Client: The target is an acyl-CoA thioester hydrolase from Flavobacterium, possibly just one domain of it: MICKNYVVTGEDVNDYMVMEDTAYISYTMRLLYHFLFDNGFSKEKLNYMHLGLQEGNHELIFHRKLMFTEHFFVRIKYCNIEDKINIKSYFFNSKNQCCAEVIKELEWFDSLNKKIIPAPRKIKKHFNSNSLKLNA

The starting design is a minibinder of 79 residues: SEDRVEKLVKKVKKRFKERGGNPEKGVRNFLIALLDILEEELKRFEKNIEKVLKDEELFEDYIYVKYMIERAKKLLKES

Predicted starting complex, target first:
Amino acid sequence: MICKNYVVTGEDVNDYMVMEDTAYISYTMRLLYHFLFDNGFSKEKLNYMHLGLQEGNHELIFHRKLMFTEHFFVRIKYCNIEDKINIKSYFFNSKNQCCAEVIKELEWFDSLNKKIIPAPRKIKKHFNSNSLKLNA
Amino acid sequence: SEDRVEKLVKKVKKRFKERGGNPEKGVRNFLIALLDILEEELKRFEKNIEKVLKDEELFEDYIYVKYMIERAKKLLKES
């Protein structure tokens, strides 16, 4: 189970010091790259393979605001990278109250040929038995 | 006694100085957002007041939220 602790920084907030939508997406993306790194696919290795991630749609459900300097943690509910990339994360405050839910969609991108591709064979083979899926 | 709201205001001022923004406006916007959050938390405590009165930790949190609201309102009037 992937779970990471953070503190809301000045880069995360709007002019009212409340965590903004783009920050929630950014933290979810950080966890996706962390998951890939832990499975042997660092950003460096992906770049060498001419592979990138093209951002698609996202869904964000708010329950509570997070404010500048608050501690929070992010937990991955599921992360599927074998076909289209689909990741869901939960954001919790220090009192274990759910603040937000993020679903982010991405596609594999071939930077050499500049086109969207299905999950490369090396990726699919590596993650067939290693897909992280958390049932809530 | 602890003045947590003043510590937060100091951090907000520092952030706006580092960004080249207006610290006074930044503090005002911060206090407005803080009050919105705190008053929503106060409503949640009050909806469960019977449980709050029986649980020492919840009661302390409830009293502290009320204190922070009064403190933030005072600072907002001064800004």

How does it sit on the target?

Consultant: It has no reliably predicted placement, so we cannot say what its residues touch. The structures here are modelled, and all effects on binding are computed from them rather than measured. Each variant changes the binder and is compared with the parent sequence, the best design up to that point.

Client: Take arginine 15 to methionine in helix 1, with asparagine 29 to alanine and alanine 33 to phenylalanine in helix 2. Is predicted binding up, down, or flat?

Consultant: Down. All three changes add hydrophobic character, but the binder still finds no definite position, so contacts cannot explain the decline.

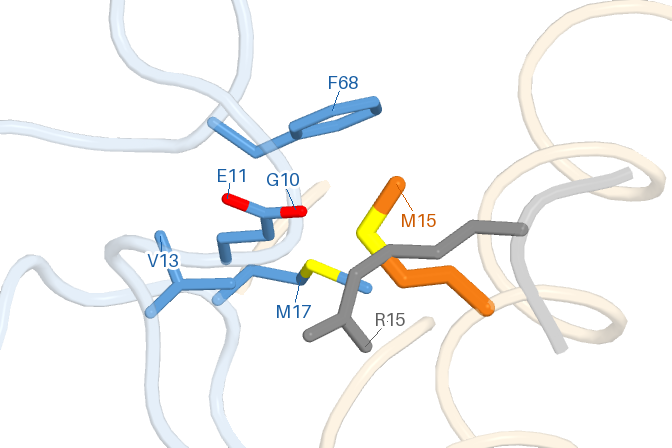
Arginine 15 to methionine, with the old side chain in gray, the new one in orange, and target Gly10, Met17 and Phe68 in blue. Each close-up shows one of several predicted models, with close polar atoms joined by dashes; the text counts only contacts that most of the models share.

Client: Does glutamate 41 to aspartate in helix 2, with aspartate 61 to serine in helix 3, hurt binding?

Consultant: Yes, it is predicted to hurt. One acidic side chain shortens and another disappears, but the placement is too uncertain to suggest why that matters.

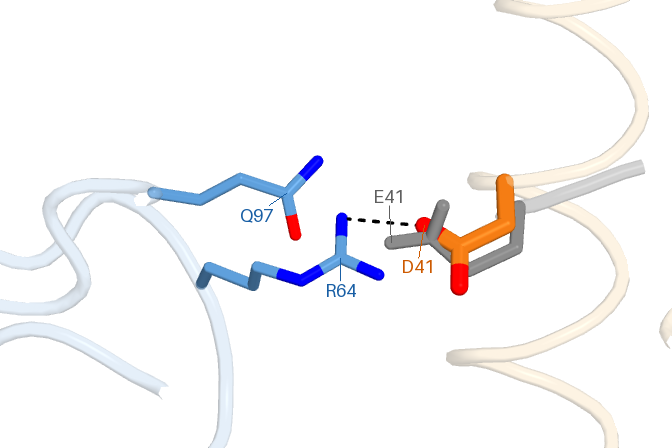
Glutamate 41 to aspartate, with target Arg64 and Gln97.

Client: Do arginine 15 to glutamine, asparagine 29 to alanine and, in helix 3, tyrosine 64 to lysine weaken the interaction?

Consultant: Yes, the modelled interaction weakens. With a change in each helix and no dependable interface, the cause stays open.

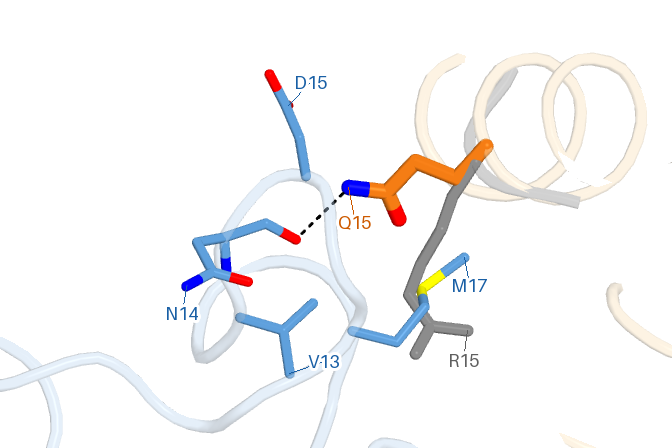
Arginine 15 to glutamine near target Asn14, Asp15 and Met17, with the old binder overlaid on the new pose.

Client: Consider aspartate 36 to glutamate and isoleucine 37 to glutamate, neighbors in helix 2. Up, down, or flat?

Consultant: Down, by prediction. The helix gains negative charge and loses a hydrophobic side chain, and how it meets the target remains unresolved.

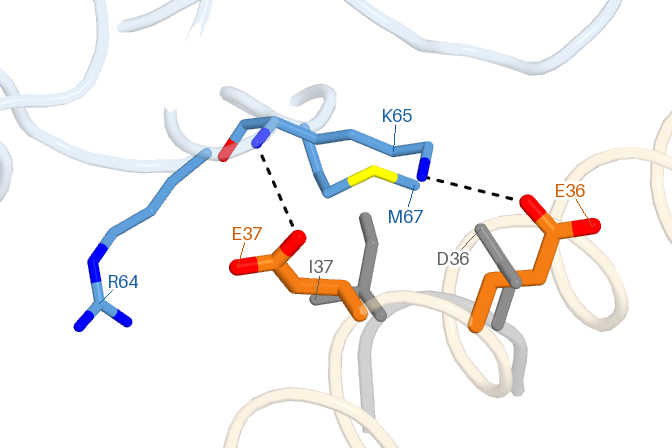
Isoleucine 37 and aspartate 36 each changed to glutamate, with target Arg64, Lys65 and Met67.

Client: Does asparagine 29 to alanine with isoleucine 37 to arginine hurt binding?

Consultant: Yes, expected binding suffers, again without a clear placement. Each variant containing Ala29 fares worse, though that change never comes alone.

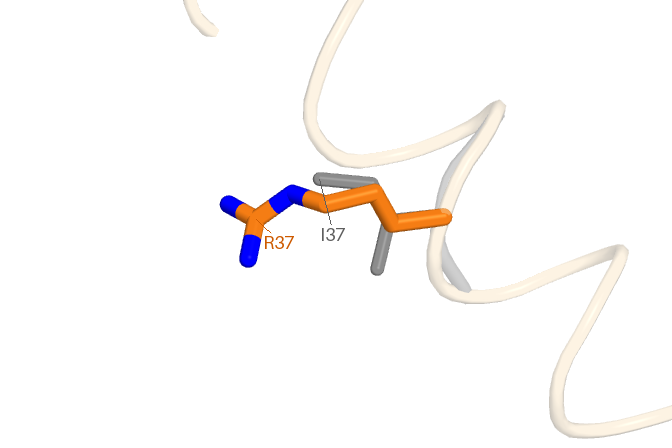
Isoleucine 37 to arginine, with the old binder overlaid on the new pose and no target residue close enough to draw.

Client: Do leucine 8 to valine and valine 12 to isoleucine, both in helix 1, weaken the interaction?

Consultant: Yes, the computed interaction is weaker. These are conservative hydrophobic swaps, and there are no trustworthy contacts to account for the loss.

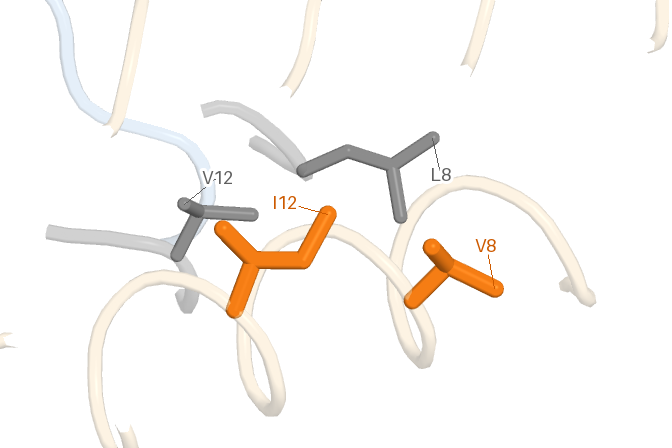
Valine 12 to isoleucine and leucine 8 to valine, with the old binder overlaid on the new pose and no target residue nearby.

Client: In helix 2, take phenylalanine 30 to glutamine, aspartate 36 to glutamate and isoleucine 37 to valine. Up, down, or flat?

Consultant: Predicted binding goes down. The helix loses hydrophobic bulk, but its position is too doubtful to assign a cause. The starting design remains the parent sequence.

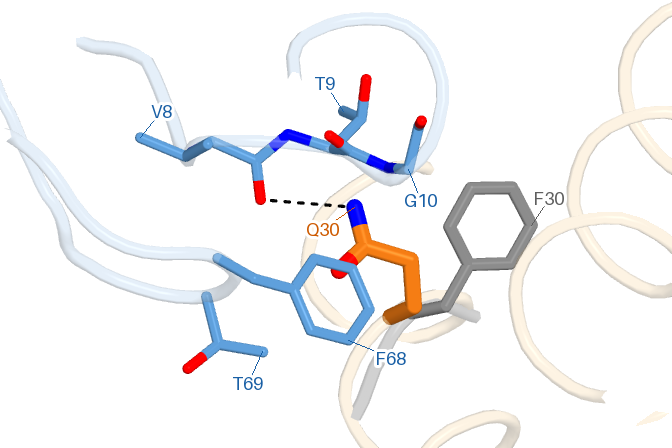
Phenylalanine 30 to glutamine near target Gly10, Phe68 and Thr69, with the old binder overlaid on the new pose.

Client: Does arginine 15 to tyrosine with isoleucine 37 to asparagine hurt binding?

Consultant: No, it is predicted to help, and the binder now settles into a defined position. Its Tyr15 rests against target Gly10, Met17 and Phe68, while its Asn37 meets target Lys65 and Met67. An aromatic ring plausibly suits the first, largely nonpolar patch better than a charged arginine, and a compact amide may suit the more polar second one. Neither change is isolated, and both carry forward.

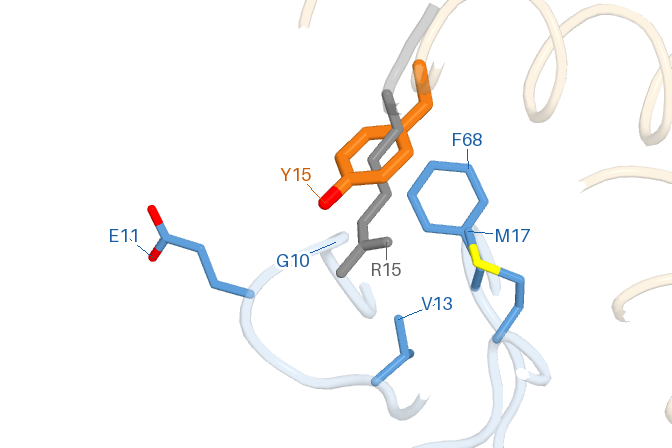
Arginine 15 to tyrosine, with target Gly10, Met17 and Phe68.

Client: Binder Lys11, in helix 1, lies against target Thr69, while binder Phe59, in helix 3, has no consistent target contact. Do lysine 11 to alanine and phenylalanine 59 to glutamine weaken the interaction?

Consultant: No, the modelled interaction tightens, and both join the parent sequence. Ala11 only grazes target Phe68 and Thr69, and Gln59 finds no regular partner. A small residue at 11 may let helix 1 sit more comfortably, although Gln59 could contribute indirectly.

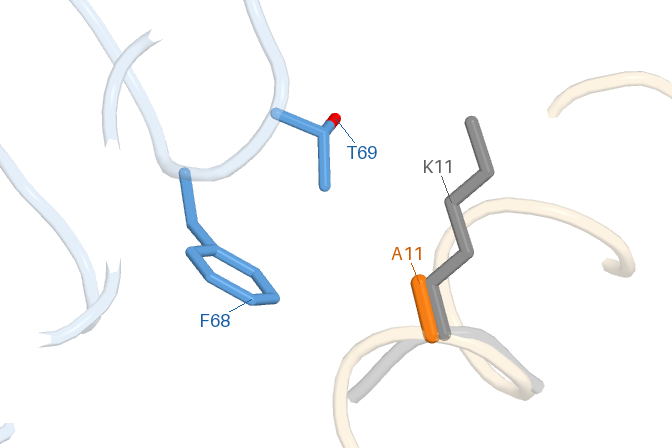
Lysine 11 to alanine, with target Phe68 and Thr69.

Client: Binder Leu8 just brushes target Thr69, much as Ala11 does. With leucine 8 to isoleucine and alanine 11 to lysine, is binding up, down, or flat?

Consultant: Down, in the prediction. Ile8 stays marginal, and Lys11 leans on Thr69 again. Binder Ala33 gains contact with target Tyr16, and binder Glu40 and Asp61 form salt bridges with target Lys65 and Lys95, respectively. Those gains do not explain a decline, but the result fits a preference for a small residue at 11.

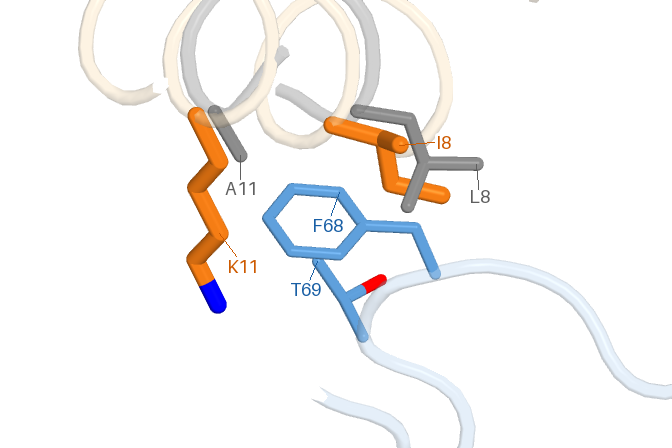
Alanine 11 to lysine and leucine 8 to isoleucine, with target Phe68 and Thr69.

Client: In helix 1, Ala11 skims target Phe68 and Thr69, and Phe16 rests on target Met17. Does alanine 11 to glutamine with phenylalanine 16 to tyrosine hurt binding?

Consultant: Yes, it hurts predicted binding. Gln11 reaches Thr69, and Tyr16 stays on Met17. Binder Ala33 picks up target Tyr16 and Met67, while binder Leu34 loses its packing against Met67. A longer residue at 11 may again be unwelcome, but the added hydroxyl at 16 could also be responsible.

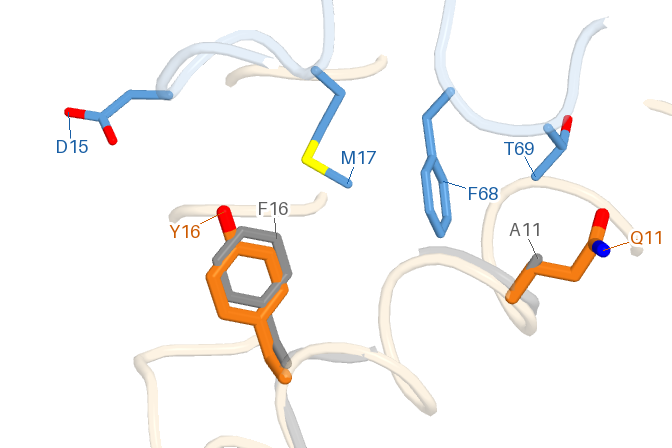
Alanine 11 to glutamine and phenylalanine 16 to tyrosine, with target Met17, Phe68 and Thr69.

Client: Binder Tyr15 sits against target Gly10, Met17 and Phe68 and hydrogen bonds to the Gly10 backbone. Binder Glu41 forms a salt bridge with target Arg64. Do tyrosine 15 to leucine and glutamate 41 to glutamine weaken the interaction?

Consultant: Yes, the predicted interaction weakens greatly, and the binder loses its defined placement. Leucine has neither the ring nor the hydroxyl, and glutamine lacks the charge for a salt bridge. Either loss, or both, could unseat the binder.

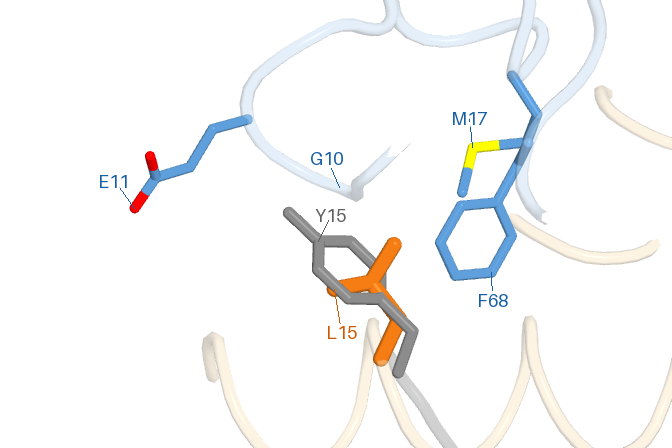
Tyrosine 15 to leucine, with target Gly10, Met17 and Phe68.

Client: Along helix 2, Gly26 hardly reaches target Met17, Phe30 contacts target Met17 and Met67, and Leu34 lies on Met67. Take glycine 26 to tyrosine, phenylalanine 30 to tyrosine and leucine 34 to alanine. Up, down, or flat?

Consultant: Computed binding is down. Tyr26 meets target Asp15 and Met17, Tyr30 keeps both methionines, and Ala34 only brushes Met67. Binder Ile32 and Ala33 gain target Tyr16 and Met67, respectively, but binder Tyr15 loses Met17. The added bulk may crowd that methionine and disturb the existing fit.

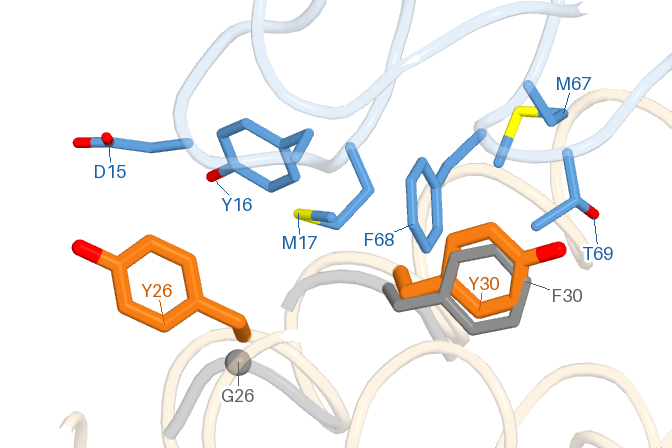
Phenylalanine 30 and glycine 26 each changed to tyrosine, with target Asp15, Met17 and Met67.

Client: Binder Leu8 still grazes target Thr69, and binder Glu41 pairs with target Arg64. Does leucine 8 to glutamine with glutamate 41 to aspartate hurt binding?

Consultant: No, it helps in the model, and both changes are kept. Gln8 lightly touches target Phe68, Thr69 and Glu70, and Asp41 preserves the salt bridge. Binder Ala33 gains target Met67 as Leu34 eases off it, binder Asn37 gains Arg64, and binder Arg44 loses its packing on Arg64 and its hydrogen bond to the target's His63 backbone.

Glutamine may suit this polar rim, or the shorter acid may reseat helix 2. Asp41 also appears in an earlier, poorer variant with no clear placement, so any benefit may depend on context.

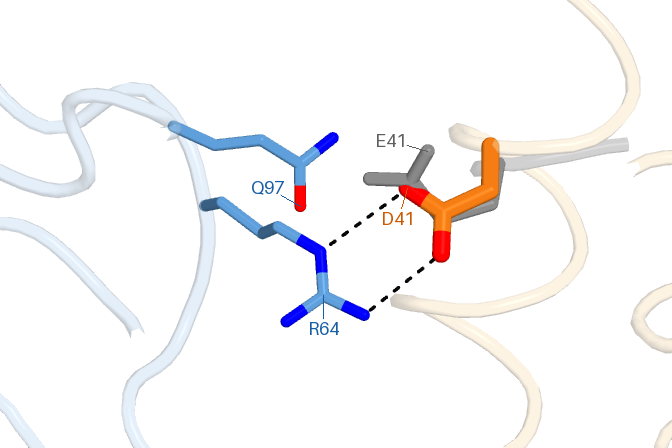
Glutamate 41 to aspartate, with target Arg64 and Gln97.

Client: Binder Val12 contacts target Phe68, and binder Ala33 contacts target Met67. Do valine 12 to threonine and alanine 33 to asparagine weaken the interaction?

Consultant: Yes, the predicted weakening is large. Thr12 shifts to target Met17. Asn33 presses against target Val18, Lys65 and Met67, hydrogen bonding to Lys65 and the target's Tyr16 backbone, and binder Gln8 gains a hydrogen bond to target Thr69. Those bonds may not repay the cost of stripping water from polar groups in a snug, partly hydrophobic site.

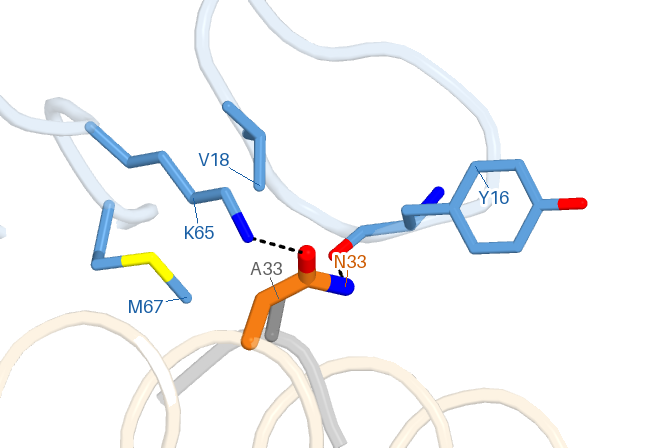
Alanine 33 to asparagine, with target Tyr16, Val18, Lys65 and Met67.

Client: Binder Leu34 now only skims target Met67. Arg4 in helix 1 and Arg71 in helix 3 make no lasting target contact. With arginine 4 to leucine, leucine 34 to alanine and arginine 71 to serine, is binding up, down, or flat?

Consultant: Up, by prediction, so all three enter the parent sequence. Ala34 also skims Met67, and neither Leu4 nor Ser71 steadily engages the target, so contacts do not explain the gain. Shedding positive charge might ease the approach to a site bearing lysines and arginine.

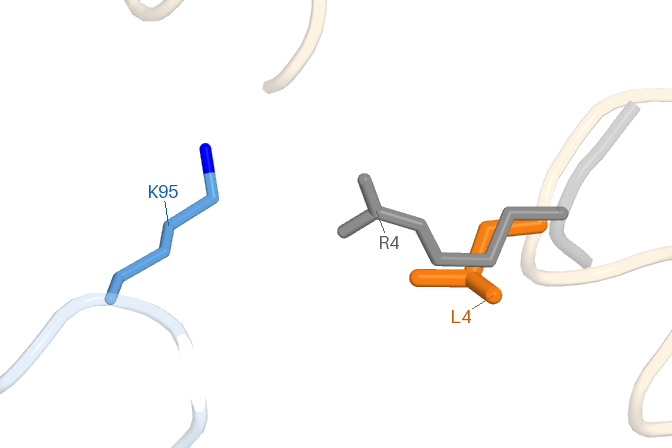
Arginine 4 to leucine, with target Lys95.

Client: In this parent sequence, Val12 touches target Met17 and Phe68, and Ala33 touches target Lys65 and Met67. Does valine 12 to threonine with alanine 33 to asparagine hurt binding here?

Consultant: Yes, expected binding falls. Thr12 keeps only Phe68, while Asn33 again meets target Val18, Lys65 and Met67 and bonds to the Tyr16 backbone. Binder Phe30 gains Phe68, but binder Tyr15 loses Met17. A decline in both backgrounds suggests that at least one of these polar replacements fits poorly.

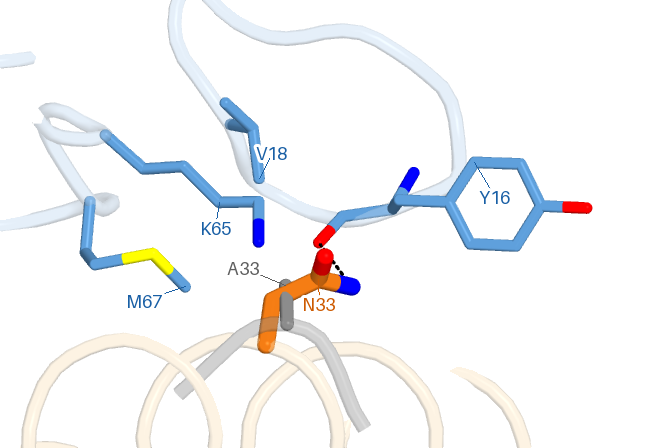
Alanine 33 to asparagine, with target Tyr16, Val18, Lys65 and Met67.

Client: Binder Val12 lies against target Met17 and Phe68, while Val65 in helix 3 has no regular target partner. Do valine 12 to threonine and valine 65 to threonine weaken the interaction?

Consultant: No, the modelled interaction is essentially unaffected, and the parent sequence stays. Thr12 contacts Met17, and Thr65 remains unengaged. Threonine is shaped much like valine and seems tolerable at 12, which points to Asn33 as the likelier problem in the earlier pairings.

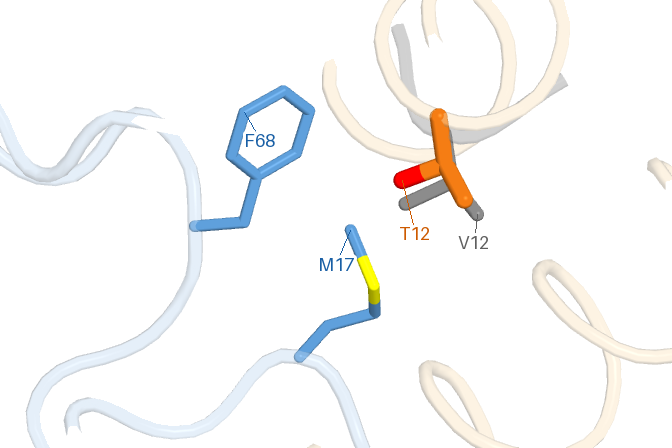
Valine 12 to threonine, with target Met17 and Phe68.

Client: Which design is best overall?

Consultant: This one, predicted to bind far better than the start and with a confidently modelled interface: SEDLVEKQVKAVKKYFKERGGNPEKGVRNFLIAALDNLEEDLKRFEKNIEKVLKDEELQEDYIYVKYMIESAKKLLKES

It carries arginine 4 to leucine, leucine 8 to glutamine, lysine 11 to alanine, arginine 15 to tyrosine, leucine 34 to alanine, isoleucine 37 to asparagine, glutamate 41 to aspartate, phenylalanine 59 to glutamine and arginine 71 to serine.

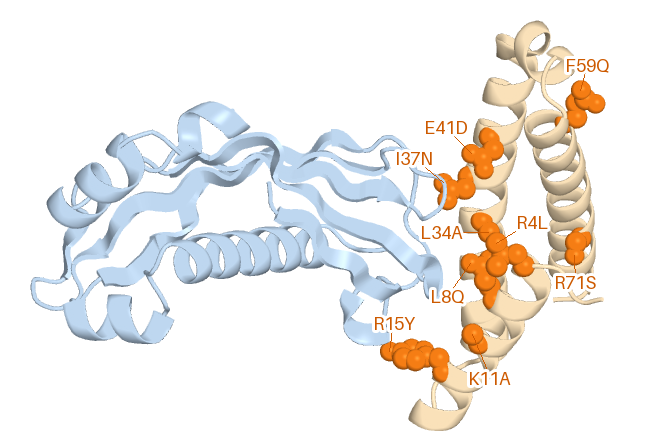
The final complex, with the target in pale blue, the binder in pale orange, and side chains that differ from the start as orange spheres.

Client: So what does this target want from a binder?

Consultant: The predictions favor aromatic and nonpolar side chains over the target's loop residues Met17, Met67 and Phe68. Binder Tyr15 covers target Gly10, Met17 and Phe68, supported by binder Val12, Phe16 and Phe30, while the binder's small Ala33 fits against target Lys65 and Met67.

Around that patch, they favor amides for the target's backbone and acids for its positive charges. Binder Asn29 and Asn37 hydrogen bond to the backbone of target Asp15 and Lys65, respectively. Binder Asp36, Asp41 and Asp61 pair in turn with target Lys65, Arg64 and Lys95. Binder Arg44 remains close to the like-charged Arg64, a possible liability that no variant tests.

The predictions argue against long side chains at binder position 11, added bulk around 26 and 30, a larger residue at 33, and losing the ring at 15 together with the acid at 41. Because the changes come in groups, each of these preferences is an inference. Overall, they favor preserving the fit around the target's methionines over simply adding contacts.